The target is a viral tail assembly chaperone.

Target sequence: MAGVIDNVKAHFDSQEVKILDVPEWGDEEGPLKIYVKPLTLAESKRLYKMATNSDLEVMVNAIILKALDKDGKNLFTIADKPDFMHKADVGVISLVAADILGSIPSEDAEKF

Starting minibinder sequence: SKKIEEYIQQAKELVKKFIKEQKKRLKAIENYSKNIKDKVGPEEYEDDLNYLIRPVVVAGKMFTYMYDYISRKLAEQIEKEAQ

Predicted complex (target, then binder):
Amino acid sequence: MAGVIDNVKAHFDSQEVKILDVPEWGDEEGPLKIYVKPLTLAESKRLYKMATNSDLEVMVNAIILKALDKDGKNLFTIADKPDFMHKADVGVISLVAADILGSIPSEDAEKF
Amino acid sequence: SKKIEEYIQQAKELVKKFIKEQKKRLKAIENYSKNIKDKVGPEEYEDDLNYLIRPVVVAGKMFTYMYDYISRKLAEQIEKEAQ
């Protein structure tokens, strides 16, 4: 029992981290860099179970949950959600969220 | 004009990526419908389909917002260079 699950976690952790450049949220030193690990199955299902009339909220929650700095710490918190919902360009939010939400890991989606 | 070309290329890449990803999502729905339809109860079947369809709907809305954003940047750049 112990050890096999550790192999599953080791494989997940070895997967490549994506780096997203977001010029619109950057500064004089350059675009904001967002580091993203692949969604877990639980994360993917949770994000897509939200109400359909809250598509922006799904996108914003994905950013809050998955957008990391270079040290692996979340860039945003739940306290930032009102500003994302009311004071950010939905086009930019969608560009970032699309890279985060991408495809469900292909092996899981195809086995469904 | 180089900036305009960059926006056009960005829009083309967006469309290509969207089509590729939507095909994968639709394939998952197709496989589910073929393999499970007669093997689960009607409530479970509807629930599962809704769960699979939500990503298709969300992706379509994201694409619309992204394409609109790139189109706005392109139009702004064209107007700027026309002055």
């Amino acid at each position: 029992m112990a050890g096999v699950i550790d192999n599953v976690k080791a494989h997940f952790d070895s997967q490549e981290v994506k780096i997203l450049d977001v010029p619109e949220w950057g500064d004089e030193e350059g675009p904001l860099k967002i580091y993203v690990k692949p969604l877990t199955l639980a994360e993917s299902k949770r994000l897509y179970k939200m109400a359909t009339n809250s598509d922006l909220e799904v996108m914003v929650n994905a950013i809050i949950l998955k957008a990391l700095d270079k040290d692996g710490k979340n860039l945003f918190t739940i306290a930032d959600k009102p500003d994302f919902m009311h004071k950010a360009d939905v086009g930019v939010i969608s560009l970032v969220a699309a890279d985060i939400l991408g495809s469900i890991p292909s092996e899981d989606a195809e086995k469904f | 004009s180089k900036k305009i070309e960059e926006y056009i290329q960005q829009a083309k890449e967006l469309v290509k990526k969207f089509i590729k990803e939507q095909k994968k999502r639709l394939k998952a729905i197709e496989n589910y419908s073929k393999n499970i339809k007669d093997k689960v109860g009607p409530e479970e079947y509807e629930d599962d389909l809704n769960y699979l369809i939500r990503p298709v709907v969300v992706a379509g809305k994201m694409f619309t917002y992204m394409y609109d954003y790139i189109s706005r940047k392109l139009a702004e750049q064209i107007e700027k260079e026309a002055q």

All structures and binding outcomes described here are computed, not measured.

## Mutant 1: L52T, R72L

Binder R72 forms a salt bridge with target D89, while binder L52 makes no lasting contact. Predicted affinity is lower with both swaps, so the starting design remains the incumbent. Neither new residue engages the target, and the lost charge pair is the likely cost.

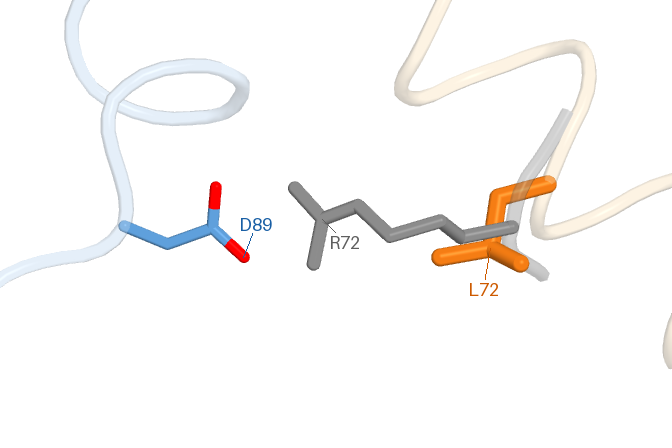
R72L beside target D89, with the old side chain gray, the new one orange and the target blue. Dashes in these pictures mark polar contacts in a single prediction; the discussion ignores those that don't recur across predictions.

## Mutant 2: L52F, P55R

Binder P55 rests against target Y48, and binder L52 has no regular partner. The mutant scores above the incumbent and replaces it. R55 still meets target Y48, while F52 remains unengaged. Binder D48 gains a salt bridge to target K45, and binder Y51 trades target K49 for packing and hydrogen bonding with S44. Removing proline may regularize the binder's second helix, though neither swap is tested alone.

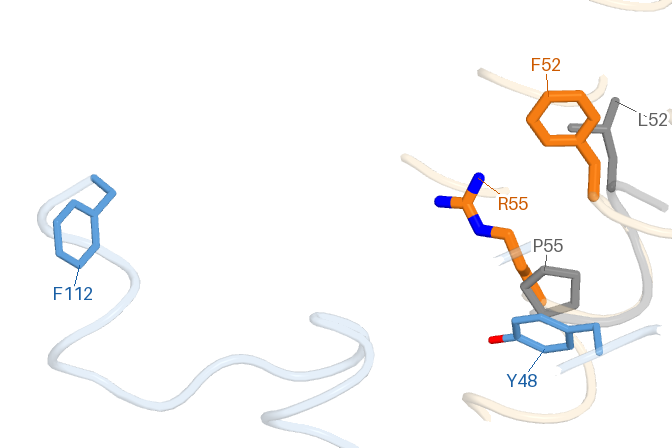
P55R and L52F with target Y48 and F112.

## Mutant 3: I36Q

I36, in the binder's first helix, does not consistently touch the target. Predicted binding is stronger, and the swap is kept. Q36 makes no lasting contact either, but binder R54 gains a hydrogen bond to the target S54 backbone, and binder Y65 reaches target S94. The benefit appears indirect.

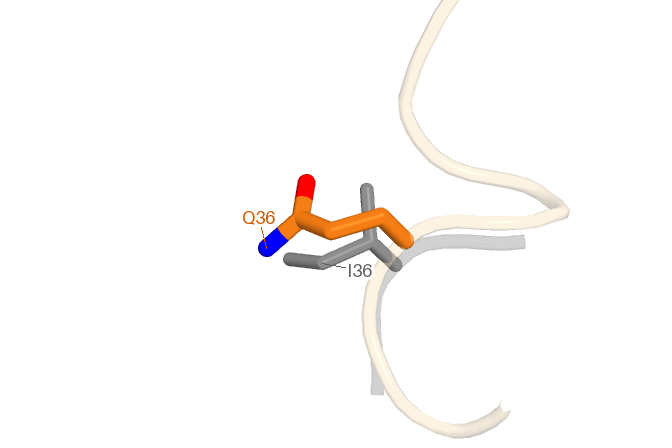
I36Q, with no target residue near enough to draw.

## Mutant 4: D48Y, R54H

Binder D48 pairs with target K45. Binder R54 hydrogen-bonds to the backbone of target Y48, A51 and S54 and forms a salt bridge with D55. Predicted affinity is essentially unchanged, and the incumbent stays. The new tyrosine lies against target K45 and F112, the histidine hydrogen-bonds to target D55, and binder D47 takes over the K45 salt bridge. These gains may offset the losses.

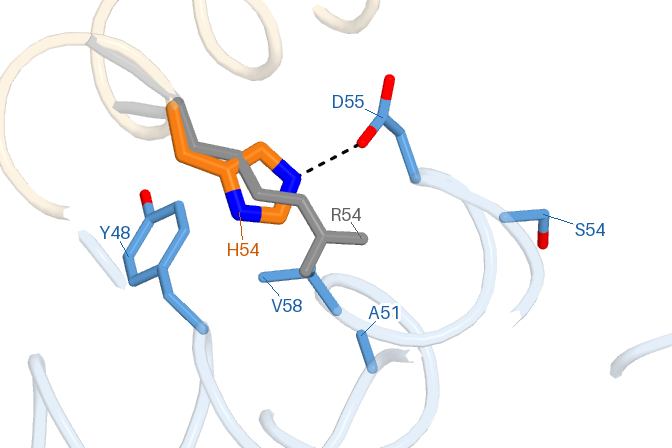
R54H with target Y48, A51, S54 and D55.

## Mutant 5: M62V, Y65L, M66T

Together these binder residues cover a largely nonpolar target patch comprising M59, V90, S94, L95, A97, A98 and L101. The predicted effect is negative, and the swaps are dropped. L65 keeps the tyrosine's partners, but V62 reaches only target M59 and A98, and T66 loses target A98 while hydrogen-bonding to S94. The shorter side chains probably cover the patch less fully.

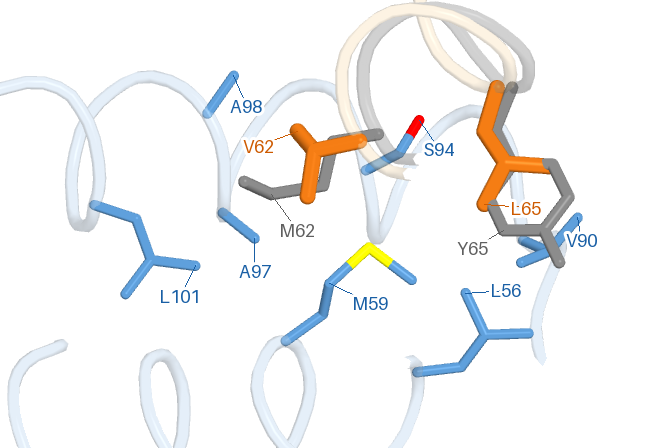
M62V and Y65L against the target patch around M59, V90 and A98.

## Mutant 6: K17E, V58W

Binder K17 grazes target D99, and binder V58 sits against target Y48, D55 and V58. The mutant scores far below the incumbent. Tryptophan adds contact with target S54, but binder R54 loses its bonds to target S54 and D55, suggesting crowding. Binder E17 may also be repelled by target D99.

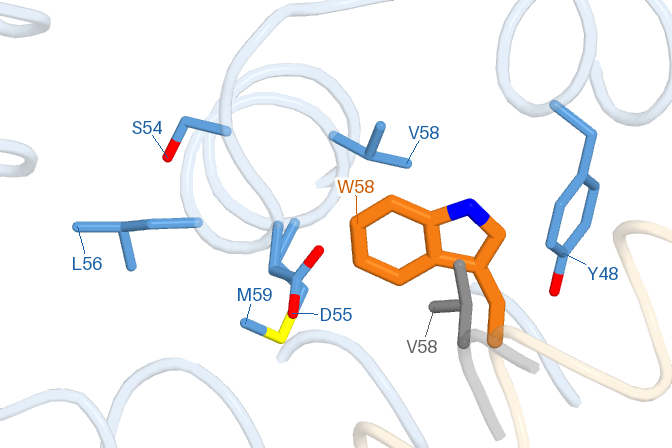
Binder V58W with target Y48, S54, D55 and V58.

## Mutant 7: M62F

Binder M62 nestles among target M59, S94, A97, A98 and L101. This single swap makes predicted binding much weaker. F62 retains all those partners except S94, and binder R54 loses its hydrogen bond to the target S54 backbone. Hydrophobicity alone seems insufficient, since a rigid ring probably cannot follow the surface as flexible methionine does.

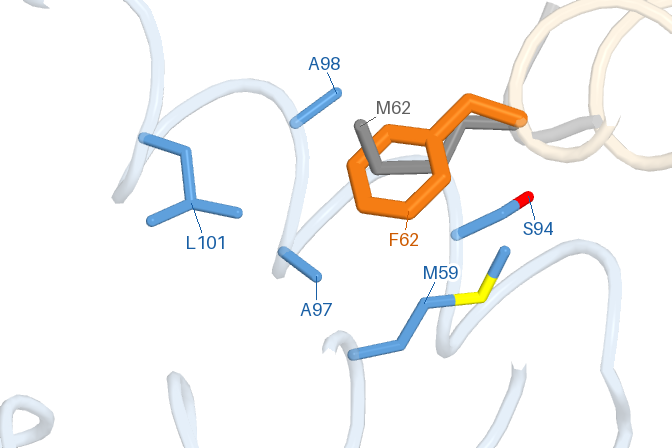
M62F among target M59, S94, A97, A98 and L101.

## Mutant 8: K24T, M62H

Binder K24 has no stable partner, while binder M62 occupies the nonpolar site between target M59 and L101. Predicted affinity is far lower. T24 stays unengaged, H62 misses target L101, and binder Y65 parts from target S94. A polar ring plausibly suits this site poorly, although K24T may contribute.

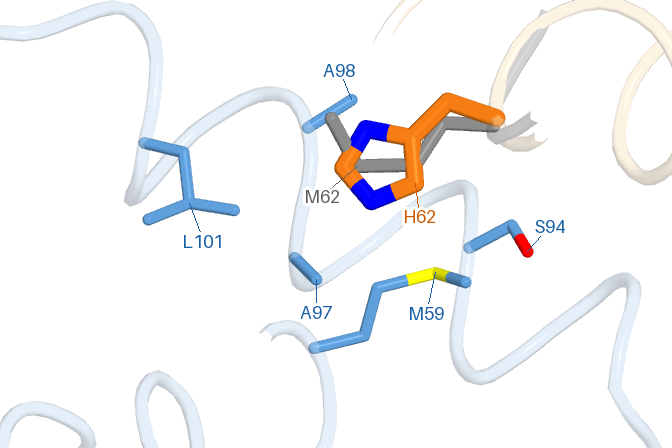
M62H with target M59, S94, A97, A98 and L101.

## Mutant 9: D48E

Binder D48 forms a salt bridge with target K45. The mutant scores about level with the incumbent, which is retained. Glutamate makes the same bridge, so the pairing apparently tolerates a longer side chain without profiting from it.

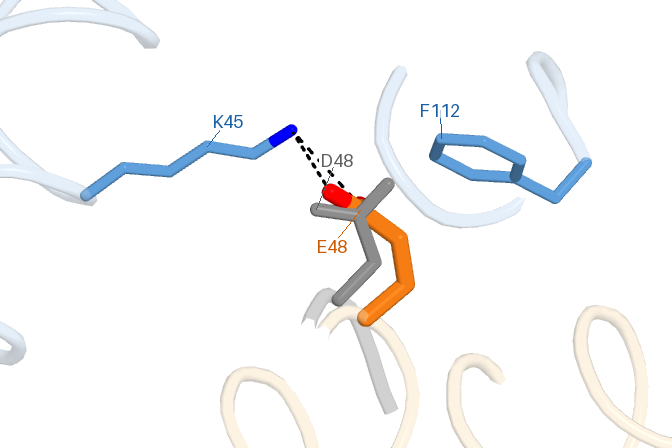
D48E beside target K45 and F112.

## Mutant 10: A11G, K24A, Y45F

None of these three binder residues is in sustained contact with the target. The predicted effect is positive, and all three swaps enter the incumbent. The replacements make no sustained contact either, so the contacts do not explain the gain, and no single swap can be credited.

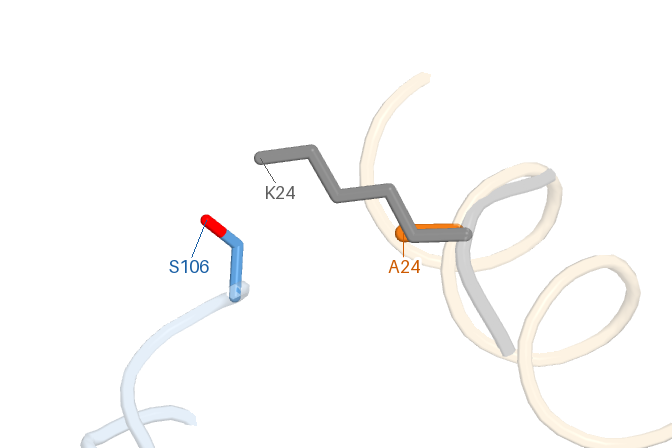
K24A near target S106.

## Mutant 11: V57G, V58I, M62D

Binder V57 brushes target D55, binder V58 meets target Y48, D55 and V58, and binder M62 fills its nonpolar site. Predicted binding is far weaker. The mutant cannot be placed reliably on the target, leaving its contacts unknown. Burying aspartate's charge is probably costly, and glycine may loosen the helix.

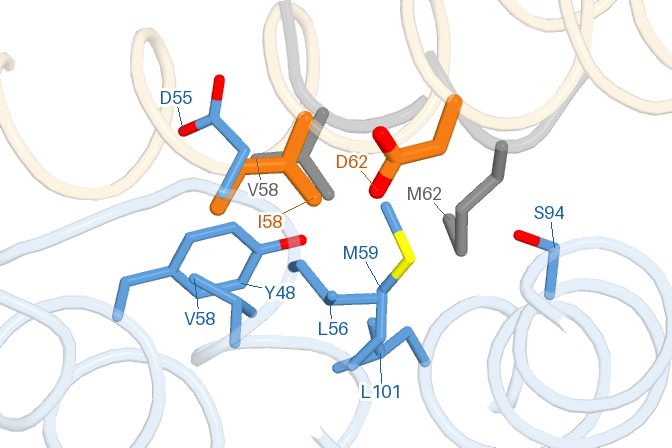
M62D and V58I, overlaid on the incumbent's pose, near target Y48, M59 and L101.

## Mutant 12: Y32N, V58M, Y69F

Binder Y32 touches target F112, and binder V58 touches target Y48, D55 and V58. Binder Y69 hydrogen-bonds to target E24 and lies across D89, G91, V92 and L95. The predicted effect is strongly negative. M58 keeps the valine's partners, but N32 disengages, and F69 loses the hydrogen bond and the D89 contact. The salt bridge from binder K17 to target D99 also disappears. Several losses may add up.

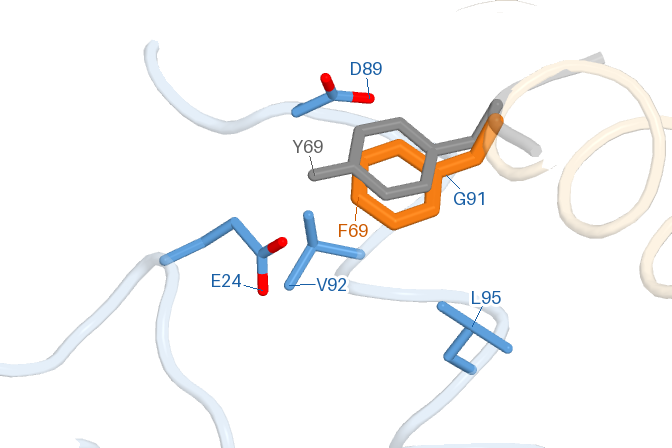
Y69F with target E24, D89, G91, V92 and L95.

## Mutant 13: Y51F, R54M, Y69S

Binder Y51 contacts target L41, S44, K45 and Y48, hydrogen-bonding to S44. Binder R54 bonds to the target backbone and D55, and binder Y69 to target E24. Predicted affinity is much lower. F51 preserves the packing without the hydrogen bond, M54 retains only target Y48, and S69 loses contact. Binder R72 also releases target D89. Stripping polar anchors along the helix probably accounts for much of the decline.

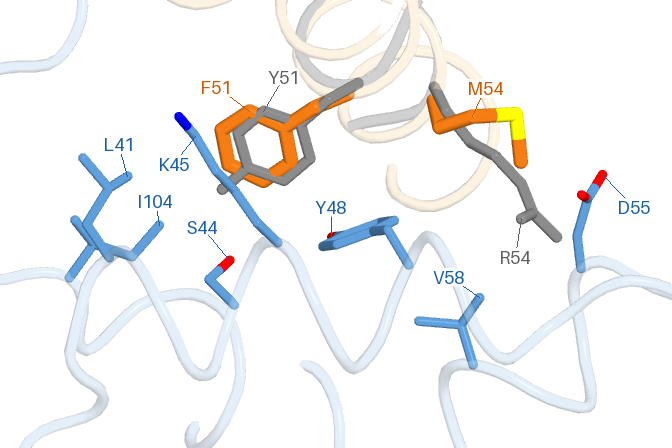
Y51F and R54M with target L41, S44, K45, Y48 and D55.

## Mutant 14: A28V, M66F

Binder A28 only skims target A109, whereas binder M66 lies against target S94, L95 and A98. The mutant scores below the incumbent. V28 settles against target D108, A109 and F112, but F66 keeps only target L95, and binder V58 separates from target V58. Poorer central packing seems to outweigh the added peripheral contact.

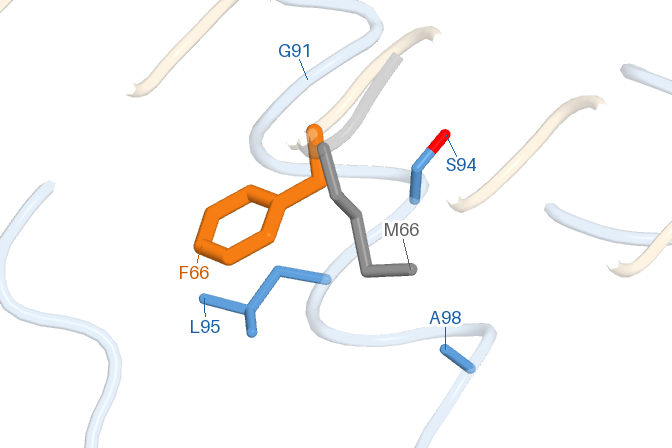
M66F with target G91, S94, L95 and A98.

## Mutant 15: Y51N, Y65I, Y69R

Binder Y51 and Y69 combine broad packing with hydrogen bonds to target S44 and E24, respectively, while binder Y65 covers target M59, V90 and S94. With all three replaced, predicted binding is much weaker. N51 hardly reaches the target, I65 loses target M59, and R69 touches target G91 and forms a salt bridge with E24. That charge pair apparently cannot make up for the lost aromatic surface.

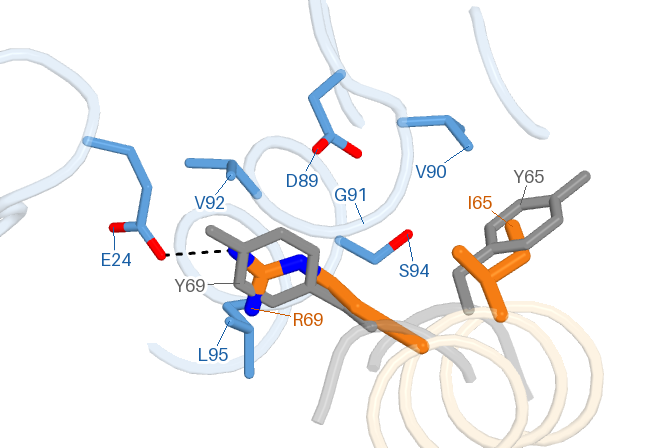
Y69R and Y65I with target E24, V90, G91 and S94.

## Mutant 16: Y32K, Y51A, F52R

In the incumbent, binder Y32 and F52 both lean on target F112, and binder Y51 spans target L41, S44, K45 and Y48. The mutant scores far below it. No dependable model of the complex emerges. Exchanging aromatic rings for charges and a small alanine plausibly removes needed packing.

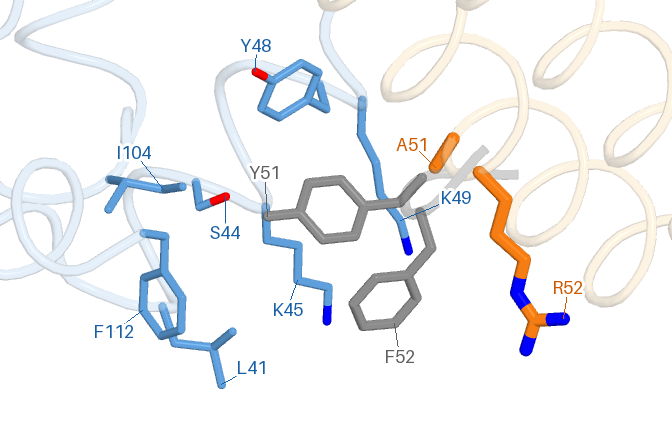
Y51A and F52R with target L41, S44, K45, Y48 and F112.

## Final design and target preferences

The best design is mutant 10, which carries A11G, K24A, I36Q, Y45F, L52F and P55R. Its predicted affinity is far higher than the starting design's, and its interface is modelled with confidence.

Final sequence: SKKIEEYIQQGKELVKKFIKEQKARLKAIENYSKNQKDKVGPEEFEDDLNYFIRRVVVAGKMFTYMYDYISRKLAEQIEKEAQ

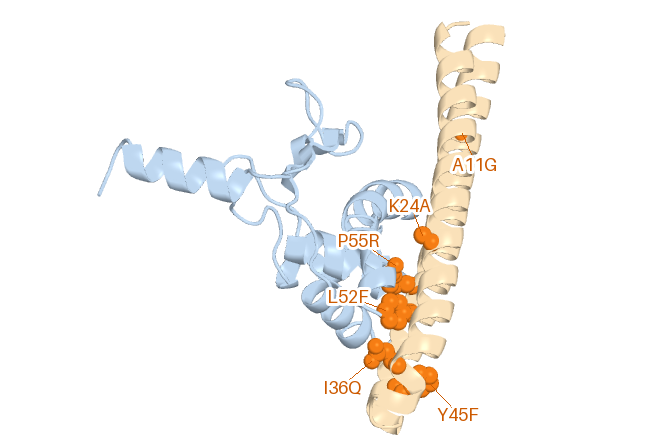
The final complex, with the target pale blue, the binder pale orange and side chains that differ from the start as orange spheres.

The predictions favor a second helix with a closely fitted nonpolar center. Binder M62 has the clearest support, as phenylalanine alone is strongly disfavored and every mutant replacing it scores lower. Grouped swaps suggest keeping compact V58, aromatic Y65 and flexible M66 around it.

Beyond that center, the predictions favor binder tyrosines at 51 and 69, which pack while hydrogen-bonding to target S44 and E24. Basic binder residues complement target acids: R54 and the untested K61 meet D55, R72 meets D89, and K17 meets D99. Binder position 48 accepts either acid opposite target K45, or tyrosine when paired with R54H. Binder Y32 and F52 supply aromatic contact with target F112, and R55, introduced together with F52, rests on target Y48.

The modelled outcomes argue against rings at binder positions 58, 62 and 66, short or polar side chains at 62, and loss of the interface tyrosines, although most of these cautions rest on combined swaps.